Student: The binder covers a face of the target made mostly of β-strands, with loops at its edges. The target is a DUF1499 domain-containing protein from Brevibacterium, and the design is a helical minibinder of 80 residues.

Target sequence: MSTKQNQRRFAAPAPAVYEAVTAAAQNAIQVMERDEQTLSLVWQTKKSLFSWGHIVGARVAPDGDGAVLDLVVSGLPDAPRALMDGKKNESMGQRVLDEVAAHLE

Starting design: DEDELEAVAREIARLARLIFRSPLNSEDWRELATALLEYIAAVLGEEGGDDDAKLEAERAYVNLLNVLARVRRRLRRRAQ

Here is the predicted structure of the unmutated complex.
């Protein structure tokens, strides 16, 4: 199982980045953990014809006038083994980062 | 088994609180979050009672505890 990590800084305050993360997770099957004091969220994404679903962990930390988003993505073990490789987890991580960026414009 | 699933869910919630409430730098947070998510994924994979899946969940749990201990040692060194 290949878990992928991502990190990206945004030129927006941490609460705004966290709202964008929450919006990116709004179609989740399940929000497994949420902590608004540390600006963290763990969720399970939906399965589709082209995705077997992932577990995503996110944390936002202030960094000067902006914020840093840390992201971890893991695949589910009931997916076909070829789909549990790191490329699918990396693609989901980039998709989440792109959605966050889009919400922040 | 419902009681066993509830106990595992409570343990996951407890570990997540320890991780997410800690003042972790990015590297430590990503290391712990990786181990936690791998444990969650393994737990979700063991439904159905497969012995190999149960062993994988057990290994992921032990690894998570090892990572947690390692990060706690780093935090103690920083606190002096």
């Amino acid at each position: 199982m290949s878990t992928k990590q991502n990190q990206r800084r945004f030129a927006a305050p941490a609460p705004a980045v966290y709202e964008a993360v929450t919006a990116a997770a709004q179609n989740a099957i399940q929000v497994m953990e949420r902590d608004e004091q540390t600006l963290s969220l763990v969720w399970q994404t939906k399965k589709s014809l082209f995705s077997w679903g992932h577990i995503v962990g996110a944390r936002v930390a202030p960094d000067g006038d902006g914020a840093v988003l840390d992201l971890v993505v893991s695949g589910l073990p009931d997916a076909p083994r070829a789909l549990m490789d790191g490329k699918k987890n990396e693609s989901m991580g980039q998709r989440v980062l792109d959605e966050v960026a889009a919400h922040l414009e | 088994d419902e009681d066993e699933l509830e106990a595992v869910a409570r343990e996951i919630a407890r570990l997540a609180r320890l991780i997410f409430r800690s003042p972790l730098n990015s590297e430590d947070w990503r290391e712990l979050a990786t181990a936690l998510l791998e444990y969650i994924a393994a737990v979700l994979g063991e439904e159905g009672g497969d012995d190999d899946a149960k062993l994988e969940a057990e290994r992921a749990y032990v690894n998570l505890l090892n990572v947690l201990a390692r990060v706690r040692r780093r935090l103690r060194r920083r606190a002096q």

Tutor: All the structures and binding effects we discuss are predicted, and none is measured. The binder meets that face with helix 1, helix 2 and the loop between them. Each step is made on the best design so far, the incumbent, and compared with it.

Student: What does R30→V do?

Tutor: The predicted effect is neutral, so the starting design stays. In helix 2, R30 hydrogen-bonds to target Q5, packs against V72 and forms a salt bridge with D70. Valine only rests against Q5 and D70, which suggests that this salt bridge is dispensable.

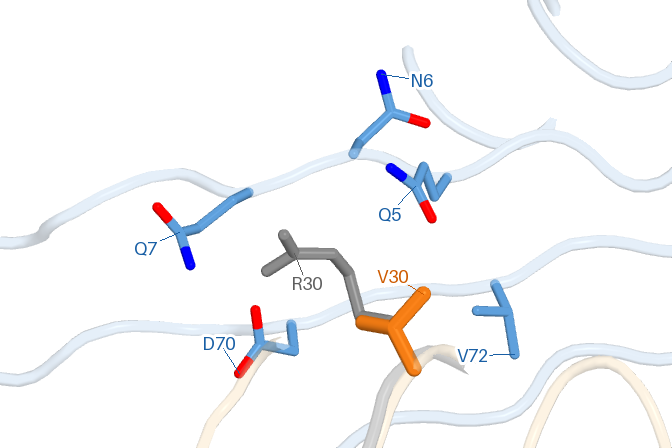
R30→V near target Q5, D70 and V72, with the old side chain gray, the new one orange and target residues blue. In every panel, a dashed line is a polar contact in that particular model; the text follows the consensus of the predictions, so the two can differ.

Student: And W29→Q + I40→V?

Tutor: Strongly negative in predicted effect. In helix 2, W29 lies against target A58, R59 and D70, and I40 against M32 and I55. The variant cannot be placed reliably on the target. Both substitutions remove nonpolar surface, a plausible cause, but their shares cannot be separated.

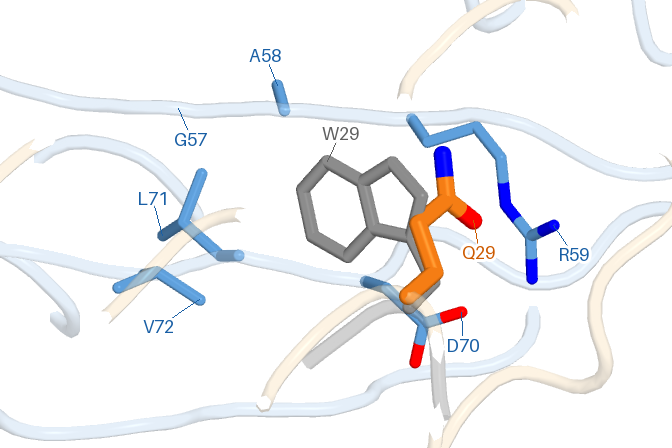
W29→Q, overlaid on the earlier design's pose, near target A58, R59 and D70.

Student: What about I12→V + A41→V?

Tutor: The predicted effect is neutral, and neither is kept. Position 12 in helix 1 has no steady target contact either way. In helix 2, A41 only grazes the target, while valine packs against its loop residue P77 with no evident net benefit.

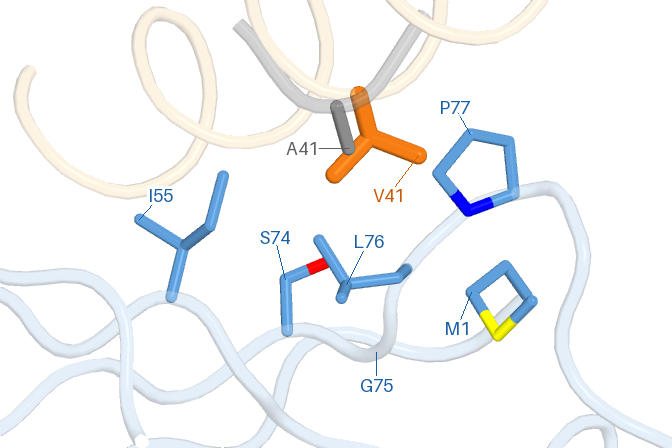
A41→V near target I55, S74 and P77.

Student: How does L24→Q + S26→K fare?

Tutor: It has a large negative predicted effect. The backbone of loop residue L24 hydrogen-bonds to target R59, and S26 in helix 2 bonds to Q7 and D70. Lysine may be too long for serine's place, but the variant's binding position is too uncertain to tell.

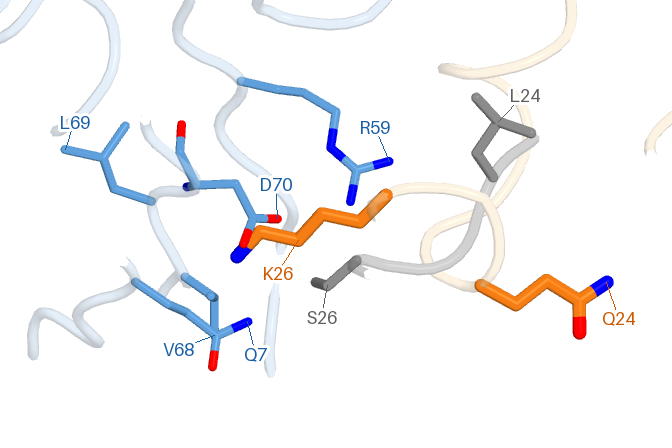
L24→Q + S26→K, overlaid on the earlier design's pose, near target Q7, R59 and D70.

Student: And L24→Q + T34→N?

Tutor: The predicted effect is again strongly negative. T34 in helix 2 touches target T3 and hydrogen-bonds to Q5, while the variant has no dependable placement. L24→Q is common to both steps and might unsettle the loop beside target R59, but it is not tested alone.

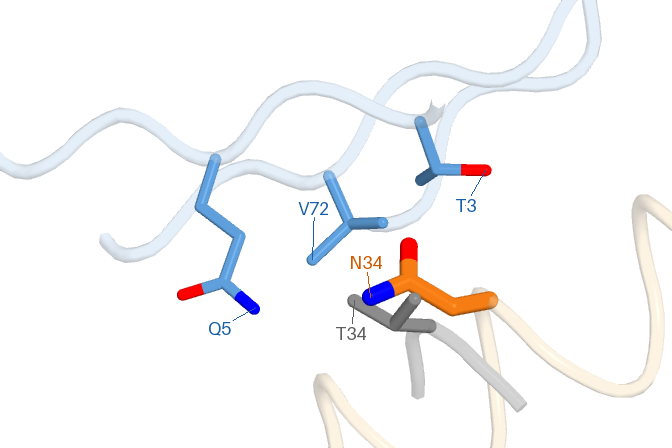
T34→N, overlaid on the earlier design's pose, near target T3, Q5 and V72.

Student: What comes of R30→H + G45→A?

Tutor: A positive predicted effect, making this the new incumbent. Histidine stays against target Q5 and D70, replacing the salt bridge to D70 with a hydrogen bond. Farther along helix 2, alanine packs against target P77, which glycine hardly reaches, and it generally favors a helix. Either substitution could account for the gain.

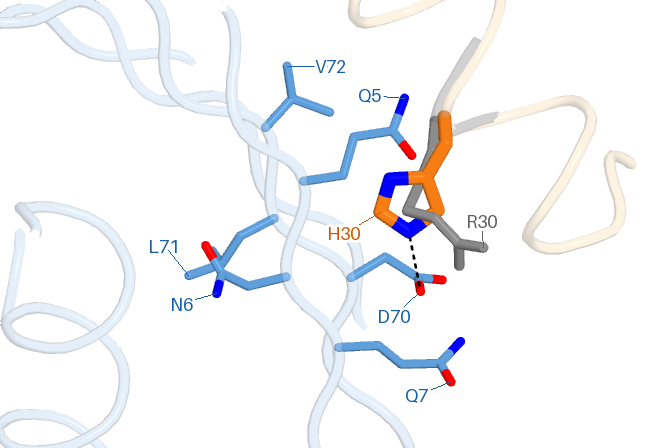
R30→H near target Q5, N6, D70 and L71.

Student: What does L37→I do?

Tutor: Its predicted effect is strongly positive, and it joins H30 and A45 in the incumbent. This helix 2 position keeps its contacts with target I55, V72 and S74, and trades V56 for V73. Isoleucine is the same size as leucine but branches nearer the backbone, so its shape probably suits this largely nonpolar patch better.

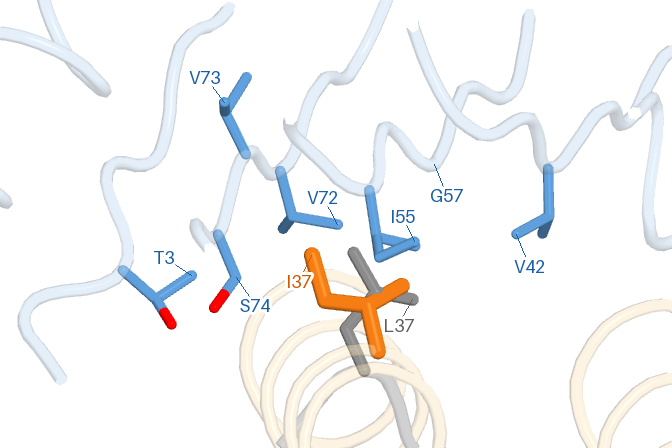
L37→I near target I55, V72, V73 and S74.

Student: How about H30→V + A41→V?

Tutor: The predicted effect is negative, so the incumbent stands. In it, H30 hydrogen-bonds to the backbone of target N6 and L71, which a valine side chain cannot do. V41 presses against target I55, G75 and L76. Lost bonds, crowding or both could be responsible.

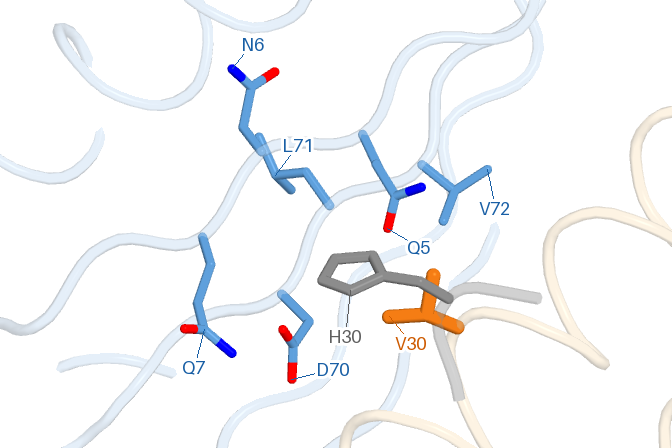
H30→V near target Q5, N6, D70 and L71.

Student: And W29→F + H30→V?

Tutor: That pair has a strongly negative predicted effect. The incumbent's W29 spans target G57, A58, R59, D70, L71 and V72, while phenylalanine reaches only A58, R59 and D70. Valine also gives up histidine's bonds to the target backbone, so both may contribute.

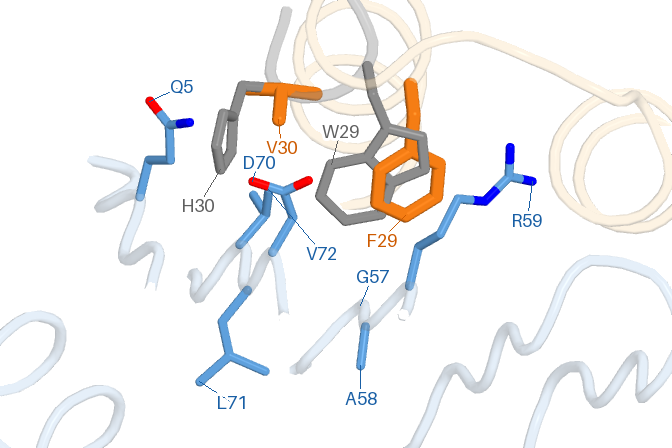
W29→F + H30→V near target Q5, R59, D70 and V72.

Student: What about W29→F + A42→N?

Tutor: Also strongly negative in predicted effect. Phenylalanine retains only target R59 and D70. In helix 2, A42 has no steady contact and asparagine merely brushes target M1 and P77, so the smaller ring seems the likelier cause.

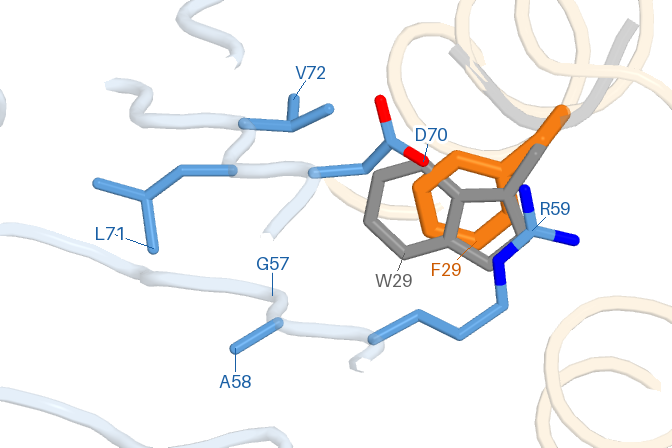
W29→F near target G57, R59, D70 and V72.

Student: What happens with F20→T + E56→G?

Tutor: The predicted effect is negative. F20 in helix 1 covers target E33, D35, S40 and V42. Threonine packs only against S40, though its backbone bonds to T38. Position 56 has no steady target contact, but glycine could loosen helix 3, so lost packing may not be the whole story.

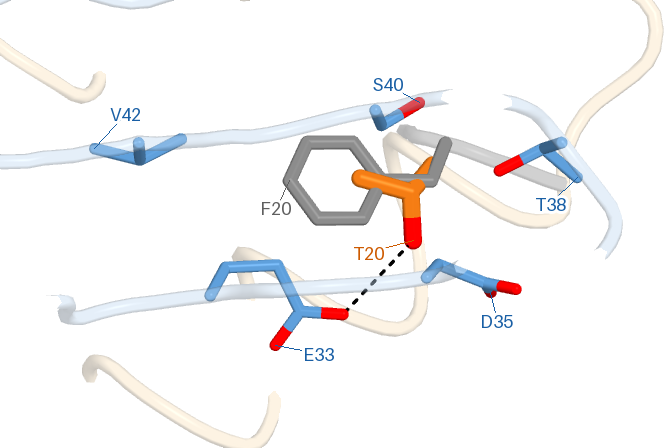
F20→T near target E33, D35, T38, S40 and V42.

Student: And W29→F + A41→V?

Tutor: This step's predicted effect is strongly negative. Phenylalanine lets go of target G57, L71 and V72, and valine's closer contact with target P77 apparently does not compensate.

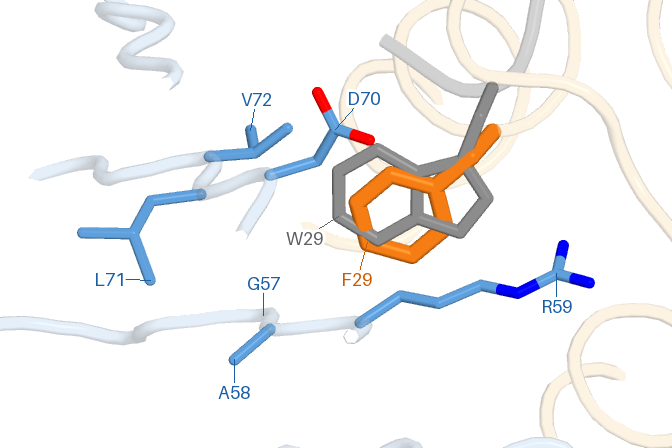
W29→F near target G57, A58, L71 and V72.

Student: What does S26→R do?

Tutor: It has a large negative predicted effect. Arginine keeps the hydrogen bond to target Q7 and lies against Q7 and D70, but loses serine's bond to D70. A positive charge beside aspartate looks attractive, yet a short hydroxyl side chain seems to fit better.

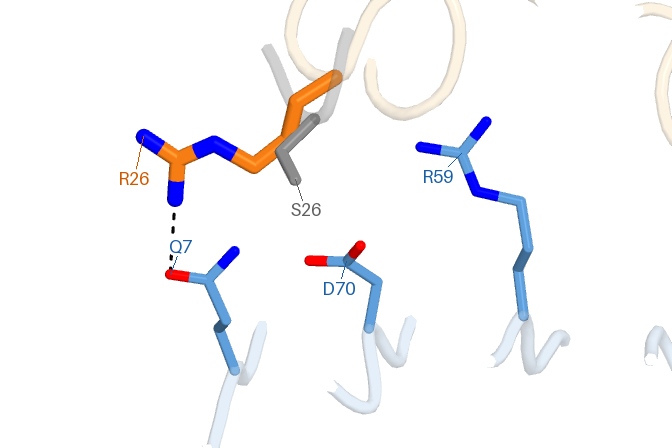
S26→R near target Q7, R59 and D70.

Student: And W29→F by itself?

Tutor: The predicted effect is strongly negative even alone. Its packing shrinks to target R59 and D70. Tryptophan's larger ring system probably bridges the neighboring strands in a way phenylalanine cannot, which could suffice to explain the paired steps containing this substitution.

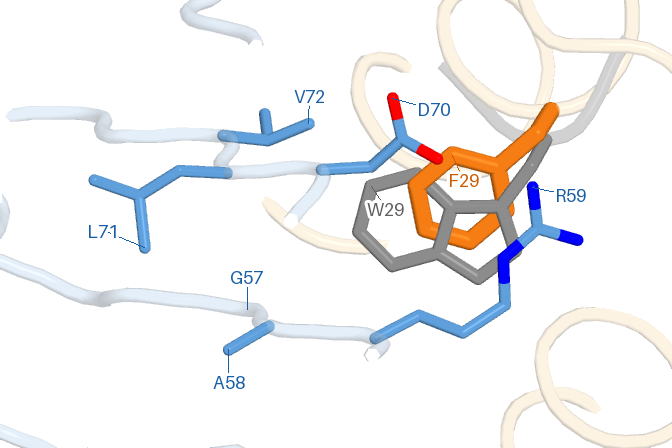
W29→F near target A58, R59, D70 and L71.

Student: How does E38→P fare?

Tutor: Strongly negative in predicted effect. E38 rests against target M1 and hydrogen-bonds to T3, whereas proline only packs against T3. Proline also lacks the backbone NH that a helix relies on, so it may distort helix 2.

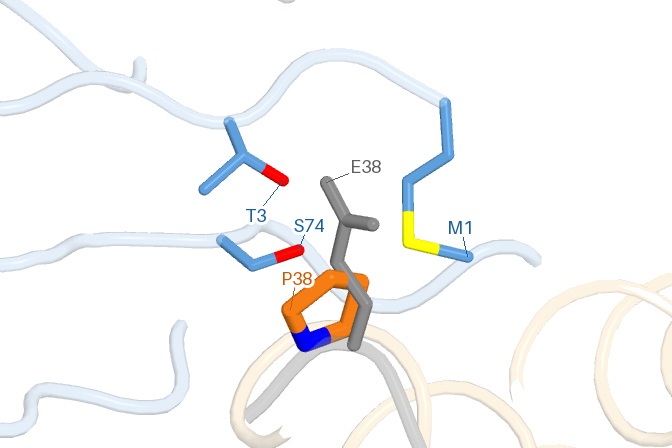
E38→P near target M1, T3 and S74.

Student: What about A13→F?

Tutor: The predicted effect is large and negative. A13 in helix 1 just grazes target E33, and phenylalanine only skims M32 and E33. Elsewhere, binder F20 loses target D35 and H30 loses its bond to N6, but the local contacts do not explain the size of the drop.

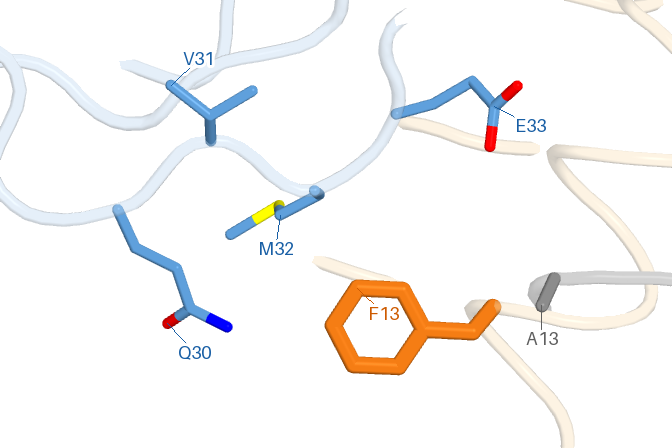
A13→F near target M32 and E33.

Student: And A13→R + A41→V?

Tutor: Together they have a strongly negative predicted effect. Arginine, like alanine, scarcely reaches target E33. Valine packs against target M1, I55 and P77, while binder I37 loses V73 and S74 and binder I40 loses I55. Valine may displace its neighbors, though arginine's part is unresolved.

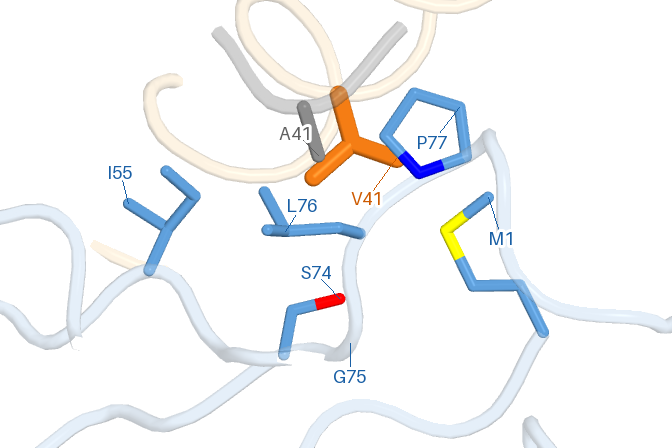
A41→V near target M1, I55 and P77.

Student: What does A41→I do?

Tutor: Its predicted effect is strongly negative. Where alanine makes only glancing contact, isoleucine packs against target M1, I55, S74, L76 and P77, yet binder I37 again loses V73 and S74. Bulk here may lift I37 from its patch, which would fit valine being tolerated in the earlier step with L37.

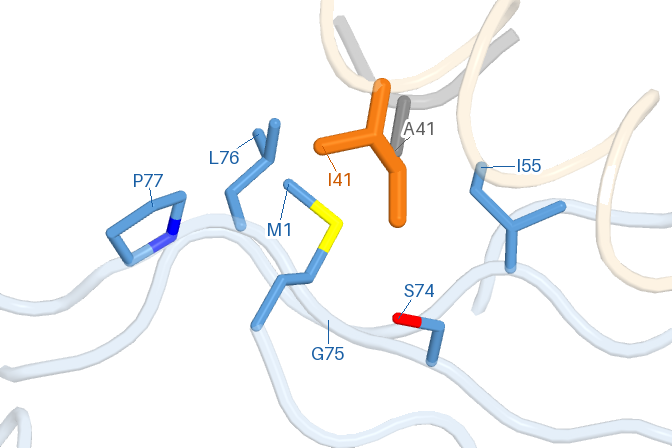
A41→I near target M1, I55, S74, L76 and P77.

Student: Which design is best overall?

Tutor: The incumbent carrying R30→H + L37→I + G45→A. Its predicted binding is far better than the starting design's, and its interface is modelled with confidence.

Final design: DEDELEAVAREIARLARLIFRSPLNSEDWHELATALIEYIAAVLAEEGGDDDAKLEAERAYVNLLNVLARVRRRLRRRAQ

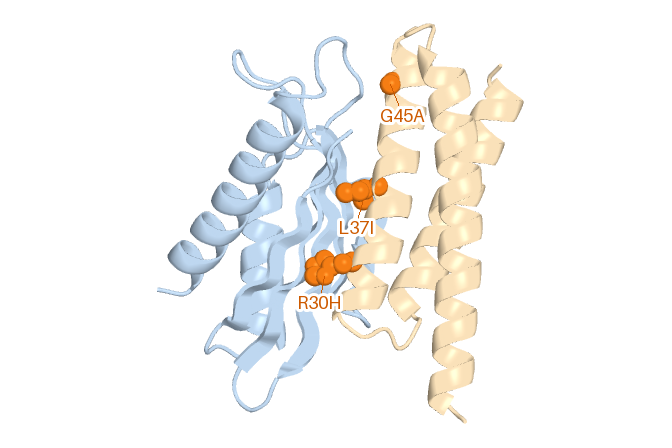
The whole final complex, with the target pale blue, the binder pale orange and the side chains that differ from the start as orange spheres.

Student: So what does this target want from a binder?

Tutor: The predictions favor a helix lying against the strands, with tryptophan at binder position 29 spanning target G57 to R59 and D70 to V72, and isoleucine at 37 on the patch around target I55 and V73. They also favor small, polar serine at 26 beside target Q7 and D70. Single substitutions support each of these choices. With less certainty, because the evidence comes from pairs, they favor hydrogen-bonding histidine at 30, alanine at 45, aromatic phenylalanine at 20 and leucine at 24.

They disfavor a smaller side chain at 29, long basic ones at 26, proline at 38, and bulk at 13 or, once I37 is present, at 41. On this surface, extra contact at one position appears not to pay when it disturbs the fit of a neighbor.